# A nanobody against a helix and loop of a Kurthia response regulator

An aspartate projects from a loop of this Kurthia response regulator, placing a negative charge beside a helix of alanine, threonine and leucine. A nanobody modelled against this site thus meets charged and nonpolar surface side by side.

Target sequence: MRIVICDDNYSTINFVHNSLERLAKTSDWKVEFVLTTRKHTSVQQFLTLHRAEVYYISVDLENDEGFALAEEIRQRDPQAEIVLLSTSATTLATVDDTVVKSYQMLLQEQTAHFEKRLLEGFTALYNQKG

Starting nanobody: QVQLVESGGGLVQAGGSLRLSCGASGTPISDLVMGWYRQASGKQRELVASIEPRRRIKYADSVKGRFTISRDNAKNTVYLQMNSLKPEDTAVYYCKARIFEDNQIIDYWGQGTQVTVSS

This is the structural model for those sequences.
């Protein structure tokens, strides 16, 4: 299972990466982090030649770049799993009605709650794809 | 939880105006994405207008320039001012509130109010 992480916060990238890597190791799952980046343009460039199964995309990026990137991923890959990340519940609530069912969403609140939901969500995605 | 009550619907002649109101209870609307939707007989429900907590407003193309969404946080109420009404605006109008809670999108709907525009 190939994974992309895009968030302008290095601590968030490292937390998501390390949490999923630990889960994969303890579950004996095969995962590959094919791109971890702070820049939405790096994901756009990746999509010209490559695909992943799961994309973790921050919507806290400037100028709605996260929502725009998620829509671009969906346009290029109807089968992609797209998980929106935000520190703001109100930002997540602004997702467009026409695409709200296309995404999973994770609120970055307390670290333990965030990690629990991150791992539960990935487990469901892995079992669905596997 | 969030409860929504619409009012202001009715029968009006083409070219007329109505103002719909959506009174909310259970939480301040200042933190919610609020919207108006309509469903004409035999058609799918469609977005008419929405207003975000950060004041971003969206309108359906068919109502731009004629309809105005607004909020009054002190009254916990969202409005839809409908001007230059046309027979094709005839529908049941619904208020919706959206929140992200318990790691999911939750939509609350009002009961709807009928708007009928006669020629």
């Amino acid at each position: 299972m190939r994974i992309v992480i895009c968030d302008d916060n290095y601590s968030t990238i490292n937390f998501v990466h390390n949490s999923l890597e630990r889960l994969a190791k303890t579950s004996d799952w095969k995962v590959e982090f094919v791109l971890t980046t702070r820049k939405h343009t790096s994901v756009q460039q990746f999509l010209t030649l490559h695909r992943a199964e799961v994309y973790y995309i921050s919507v806290d990026l400037e100028n709605d770049e996260g929502f725009a990137l998620a829509e671009e991923i969906r346009q290029r890959d109807p089968q992609a799993e797209i998980v929106l990340l935000s520190t703001s519940a109100t930002t997540l609530a602004t997702v467009d009605d026409t695409v709200v069912k296309s995404y999973q969403m994770l609120l970055q609140e307390q670290t333990a709650h965030f990690e629990k939901r991150l791992l539960e969500g990935f487990t469901a995605l892995y079992n669905q794809k596997g | 939880q969030v409860q929504l009550v619409e009012s202001g619907g009715g029968l009006v002649q083409a070219g007329g105006s109505l103002r719909l109101s959506c009174g909310a209870s259970g939480t301040p609307i200042s933190d919610l994405v609020m919207g108006w939707y309509r469903q004409a007989s035999g058609k799918q429900r469609e977005l008419v207008a929405s207003i975000e907590p950060r004041r971003r407003i969206k309108y359906a193309d068919s109502v731009k320039g004629r309809f105005t969404i607004s909020r009054d946080n002190a009254k916990n109420t969202v409005y839809l001012q409908m001007n230059s009404l046309k027979p094709e605006d005839t529908a049941v109008y619904y208020c919706k509130a959206r929140i992200f809670e318990d790691n999911q999108i939750i939509d609350y709907w009002g009961q709807g109010t009928q708007v009928t525009v006669s020629s």

All structures and binding effects here are predictions, not experimental findings.

The aspartate is target D97, initially surrounded by binder Y37, K96, R98 and D107. Each round tests swaps in the nanobody's binding loops, CDR1 to CDR3, against the working design, the best so far.

## The aspartate loop

Round 1 swaps E to R at position 52 and R to G at position 98. Binder E52 rests against target T94, while R98 touches target A93, hydrogen-bonds to the V95 backbone and forms a salt bridge with D97. The model reports severely impaired binding and finds no reliable pose. Glycine cannot replace those side-chain contacts, though the charge reversal may also matter.

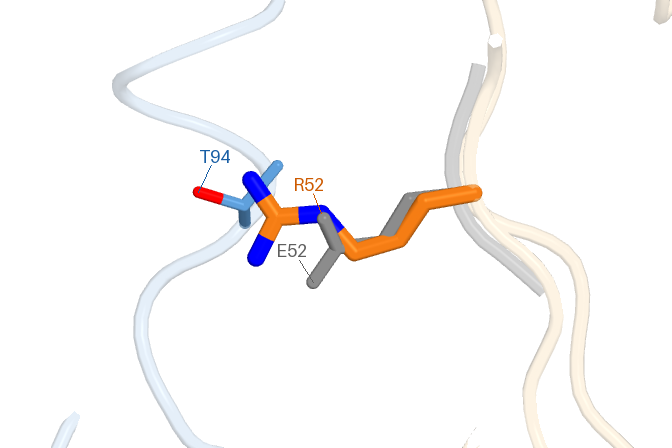
E to R at position 52 near target T94, overlaid on the earlier pose, with the old side chain gray, the new orange and the target blue. Dashes in these pictures mark polar contacts in a single prediction; the text follows the consensus of the predictions, so the two can differ.

Round 2 swaps R to Q at position 98, N to G at 103 and I to V at 105. Binder N103 bonds to the target's M105 backbone and touches R117; I105 covers target V95, V100 and M105. Applied to the working design, the set is predicted to strongly disfavor binding. No convincing complex emerges, perhaps because three contacting side chains shrink together.

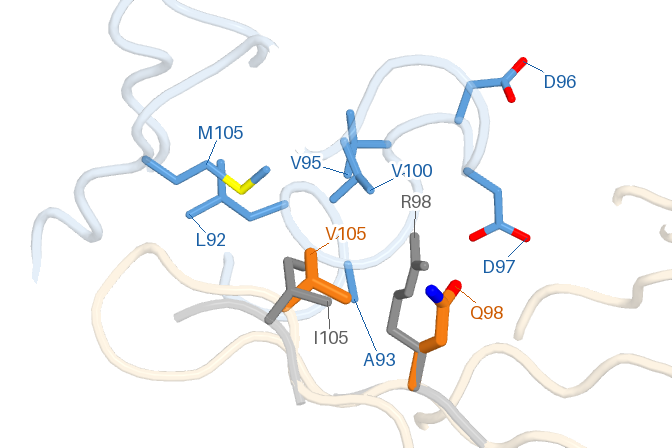
I to V at position 105 and R to Q at 98, overlaid on the earlier pose near target V95, D97 and M105.

Round 3 swaps R to P at position 56 and R to Y at 98, replacing the partners of target D64 and D97. The model expects greatly diminished binding. Placement is uncertain, plausibly because neither newcomer can form a salt bridge.

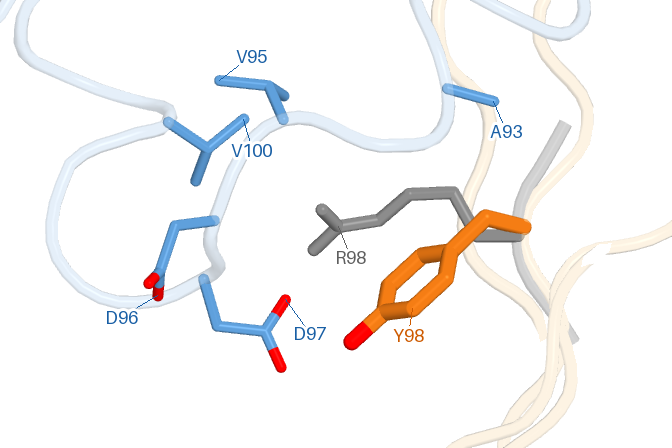
R to Y at position 98, overlaid on the earlier pose near target A93, V95 and D97.

Round 4 swaps R to H at position 54, R to K at 98 and F to P at 100. Binder R54 grazes target T91, and F100 lies on target A89, L92, M105 and L107. The variant is predicted to bind far worse, with no settled pose. Lysine keeps the charge but lacks arginine's hydrogen-bonding geometry, and proline may distort CDR3.

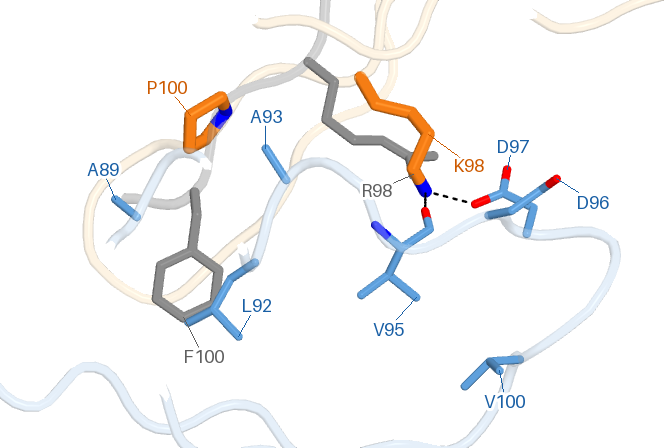
R to K at position 98 and F to P at 100, with target A89, L92 and D97.

Round 5 swaps R to Q at position 98, Q to R at 104 and D to S at 107. Binder Q104 has no lasting contact, while R98 and D107 both sit by target D97. The model reports improved binding, and all three swaps are carried forward.

Q98 hydrogen-bonds to the backbone of target A93 and V95, and S107 to the target's D97. Binder Y37 shifts from target D97 to D96 and T98, while N103 loses its backbone bond and I105 leaves target V100. Replacing a repelling carboxylate with a hydroxyl probably helps, although no swap is isolated. Glutamine also appeared in round 2, so its company evidently matters.

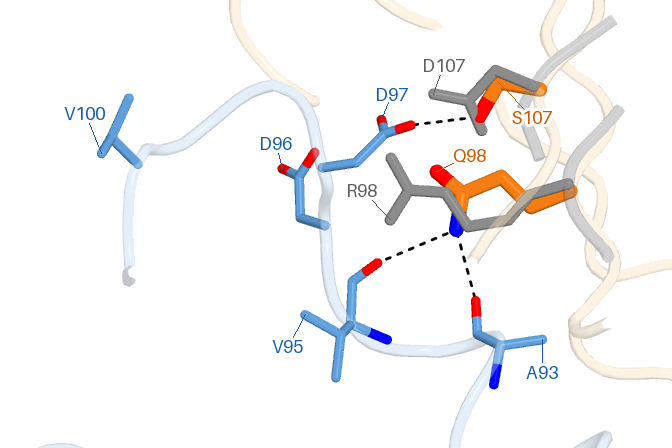
R to Q at position 98 and D to S at 107, with target A93, V95 and D97.

## The nonpolar patch and its polar border

Round 6 swaps E to S at position 52, Q to W at 98 and F to L at 100. The old residues meet target T94, the A93 and V95 backbone, and the patch around L92, respectively. In the model, this heavily disfavors binding. No dependable pose remains; tryptophan may be too bulky for glutamine's place, and leucine offers less surface than phenylalanine.

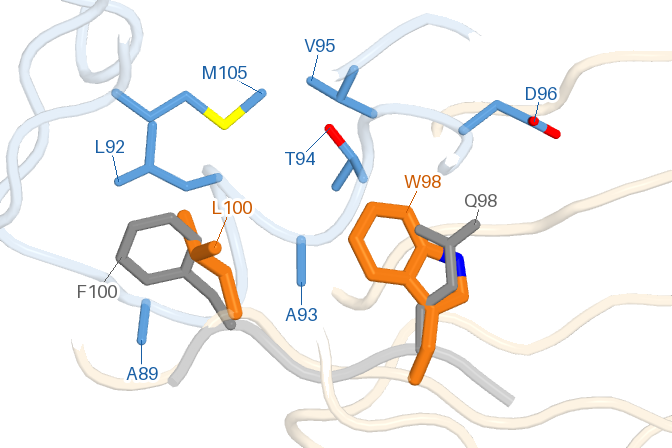
F to L at position 100 and Q to W at 98, with target L92, A93 and V95.

Round 7 swaps D to G at position 31, F to R at 100 and I to V at 105. Binder D31 brushes target T90, while F100 and I105 share target A93 and M105. Expected binding falls sharply, and the nanobody cannot be placed reliably. Pressing a charge against nonpolar surface is a likely cost.

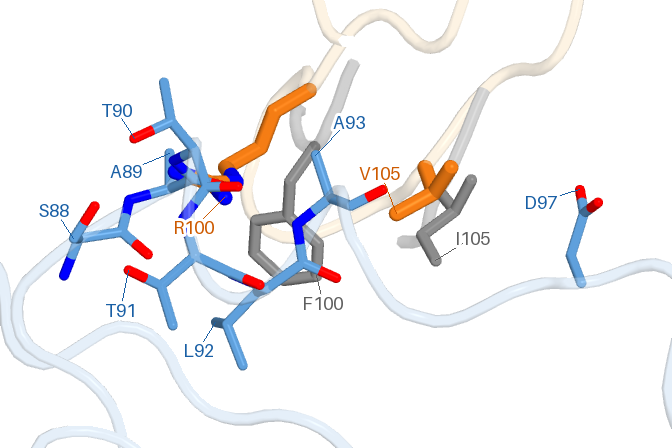
F to R at position 100 and I to V at 105, overlaid on the earlier pose near target A89, L92 and A93.

Round 8 swaps D to K at position 31, at the edge of target T90, and I to L at 105, which touches target A93, V95, D97 and M105. The variant is predicted to bind better and becomes the working design. K31 makes no steady contact, and L105 keeps the nonpolar partners without touching D97. Leucine's branching may fit better, or lysine may suit an acidic site from a distance; the contacts do not decide.

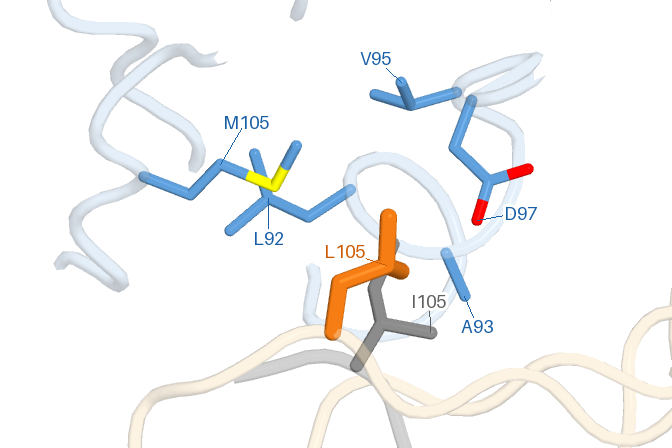
I to L at position 105, with target A93, V95, D97 and M105.

Round 9 swaps Q to R at position 98 and S to H at 107, which bond to the target's backbone and D97, respectively. The model reports severely impaired binding. H107 still bonds to D97, but R98 holds the backbone only at A93. Binder K96 loses its salt bridge to target D97, and Y37 loses target D96. The larger side chains may crowd their neighbors away from the loop.

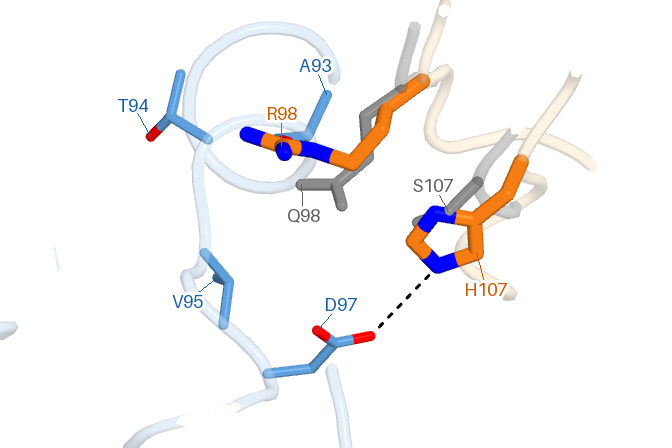
Q to R at position 98 and S to H at 107, with target A93, V95 and D97.

Round 10 swaps K to Y at position 96, the salt-bridge partner of target D97, and F to M at 100, on the nonpolar patch. The pair is computed to strongly disfavor binding. The pose is unresolved, and losing either the charge or the flat ring could be responsible.

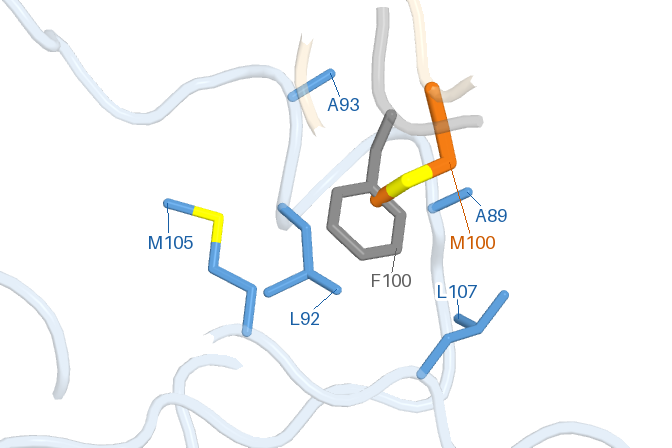
F to M at position 100, overlaid on the earlier pose near target A89, L92 and M105.

Round 11 swaps R to Q at position 56, K to R at 58 and L to R at 105. Binder R56 and K58 both pair with target D64, and L105 covers target A93, V95 and M105. The model expects much weaker binding and offers no trustworthy arrangement. Arginine probably suits leucine's nonpolar seat poorly.

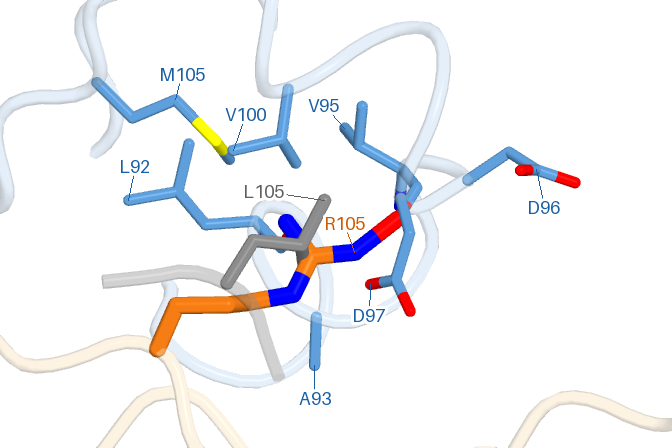
L to R at position 105, with target A93, V95 and M105.

Round 12 swaps R to V at position 56, L to V at 105 and S to H at 107, changing partners of target D64, the patch and D97. Predicted binding is worse than the working design's. V56 loses D64 and the shorter V105 misses target V95. H107 bonds to D97, but binder E52 leaves target T94, and Y37 again leaves target D96. That echo of round 9 suggests histidine disturbs Y37.

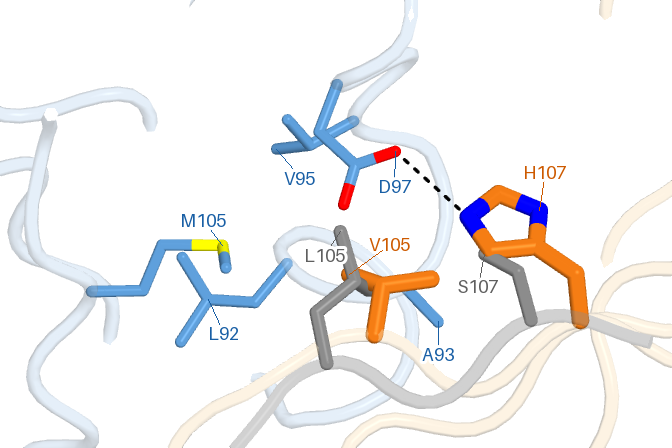
L to V at position 105 and S to H at 107, with target V95, D97 and M105.

Round 13 swaps P to A at position 53, F to S at 100 and N to S at 103. These touch target T90, the patch and R117, respectively. The model reports greatly impaired binding, without a clear pose. A small, polar serine at 100 probably leaves the patch uncovered.

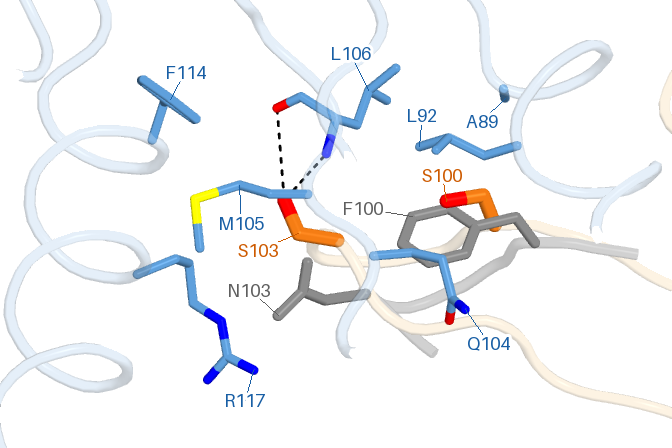
N to S at position 103 and F to S at 100, with target L92, M105 and R117.

Round 14 swaps K to Q at position 58, F to M at 100 and S to R at 107, where the binder meets target D64, the patch and D97. Together they are predicted to strongly disfavor binding. No reliable complex forms in the model, suggesting that a positive charge near D97 cannot offset losing a salt bridge and the ring.

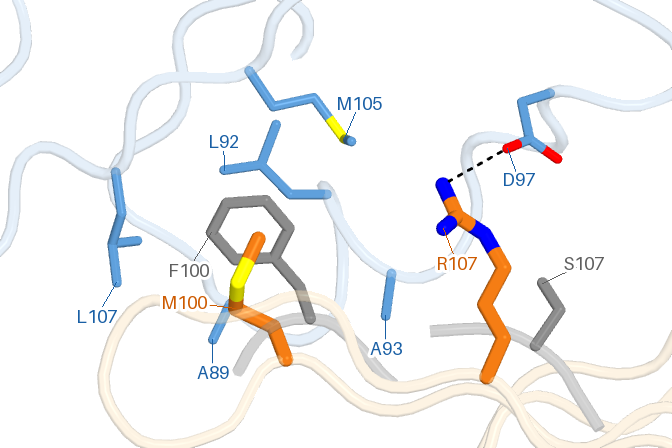
F to M at position 100 and S to R at 107, with target L92, D97 and M105.

## The helix face

Round 15 swaps E to T at position 52, R to G at 54 and I to T at 57. Of these, only E52 steadily touches the target, at T94. The model expects improved binding, and all three join the working design. T52 now rests on target T90, while G54 and T57 make no lasting contact. Binder R56 loses its bridge to target D64, F100 its contact with A93, and S107 its bond to D97. These contacts do not explain the gain; a more relaxed CDR2 is one possibility.

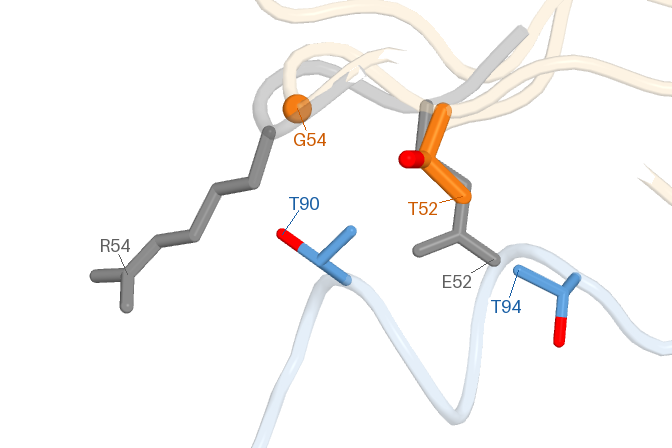
E to T at position 52 and R to G at 54, with target T90 and T94.

Round 16 swaps P to G at position 53, F to L at 100 and L to F at 105. Binder P53 skims target T90, and the other two cover the patch. The variant is predicted to bind far worse, with no definite pose. The ring and leucine may not be interchangeable, and glycine may loosen CDR2.

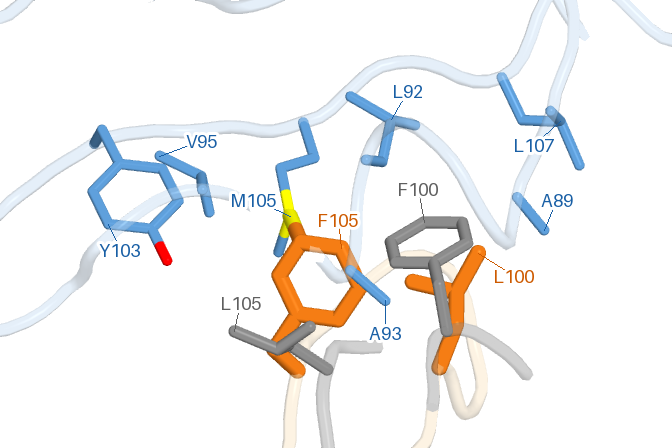
L to F at position 105 and F to L at 100, with target L92, V95 and M105.

Round 17 swaps V to I at position 33, T to M at 52 and F to I at 100. Binder V33 sits on target A93 and T94, T52 on T90, and F100 on the patch. The model reports severely impaired binding and cannot place the nanobody confidently. All three newcomers are nonpolar, so shape is the likelier problem.

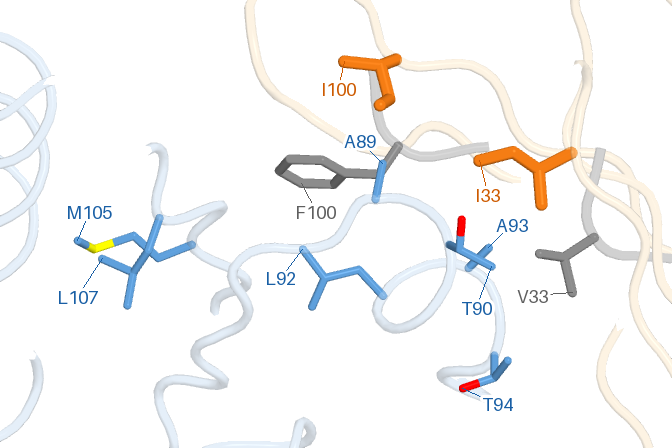
F to I at position 100 and V to I at 33, with target L92, A93 and T94.

Round 18 swaps V to T at position 33, I to L at 99 and S to Y at 107. Binder V33 lies against the helix, while I99 and S107 only graze target A93 and D97. The set is computed to strongly disfavor binding.

T33 bonds to the target's A93 backbone, Y107 bonds to and leans on D97, and L99 stays marginal. Binder R56 regains target D64, P53 settles on T90 and T52 moves to T94, but Y37 loses its packing against target D96 and T98. The new polar bonds may not repay that loss and the cost of shedding water.

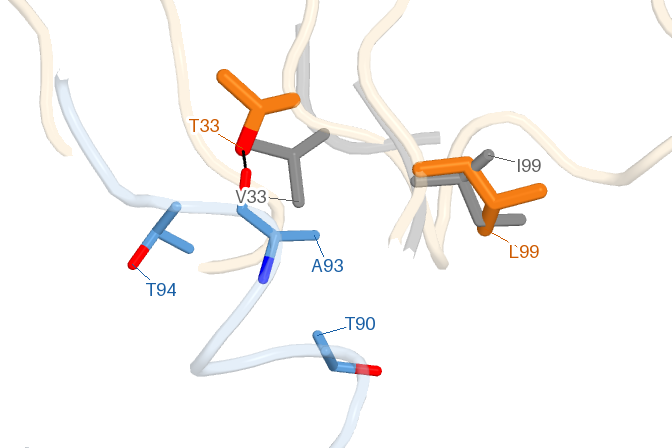
V to T at position 33 and I to L at 99, with target T90, A93 and T94.

## The whole interface

The best design comes from round 15 and includes the swaps of rounds 5 and 8. It is predicted to bind far better than the start, with moderate confidence in the modelled interface.

Final nanobody: QVQLVESGGGLVQAGGSLRLSCGASGTPISKLVMGWYRQASGKQRELVASITPGRRTKYADSVKGRFTISRDNAKNTVYLQMNSLKPEDTAVYYCKAQIFEDNRLISYWGQGTQVTVSS

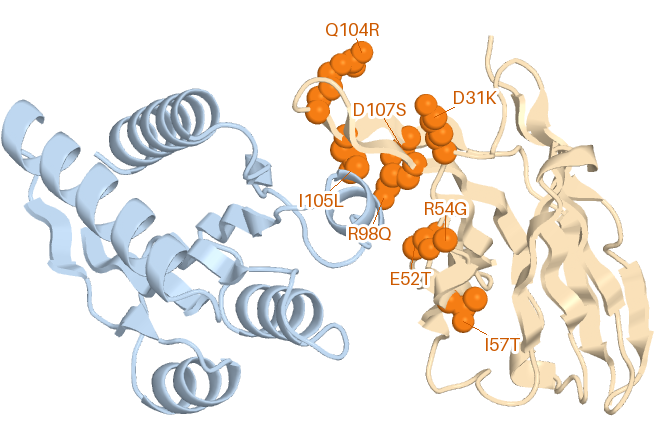
The final complex, with the target pale blue, the binder pale orange and side chains that differ from the start as orange spheres.

On the target's nonpolar patch, the predictions favor phenylalanine at binder position 100 and leucine at 105, with V33 and T52 against the helix. Every variant lacking F100 fares far worse, although each carries other swaps too.

Along the aspartate loop, they favor binder Q98 to hydrogen-bond the backbone, K96 to pair with target D97, Y37 against target D96 and T98, and a small, neutral serine at 107. Binder K58 supplies a positive partner for target D64.

They argue against charge on the patch, shortening position 105, and acidic or bulky residues at 107. They also discourage adding hydrogen bonds at the expense of existing packing.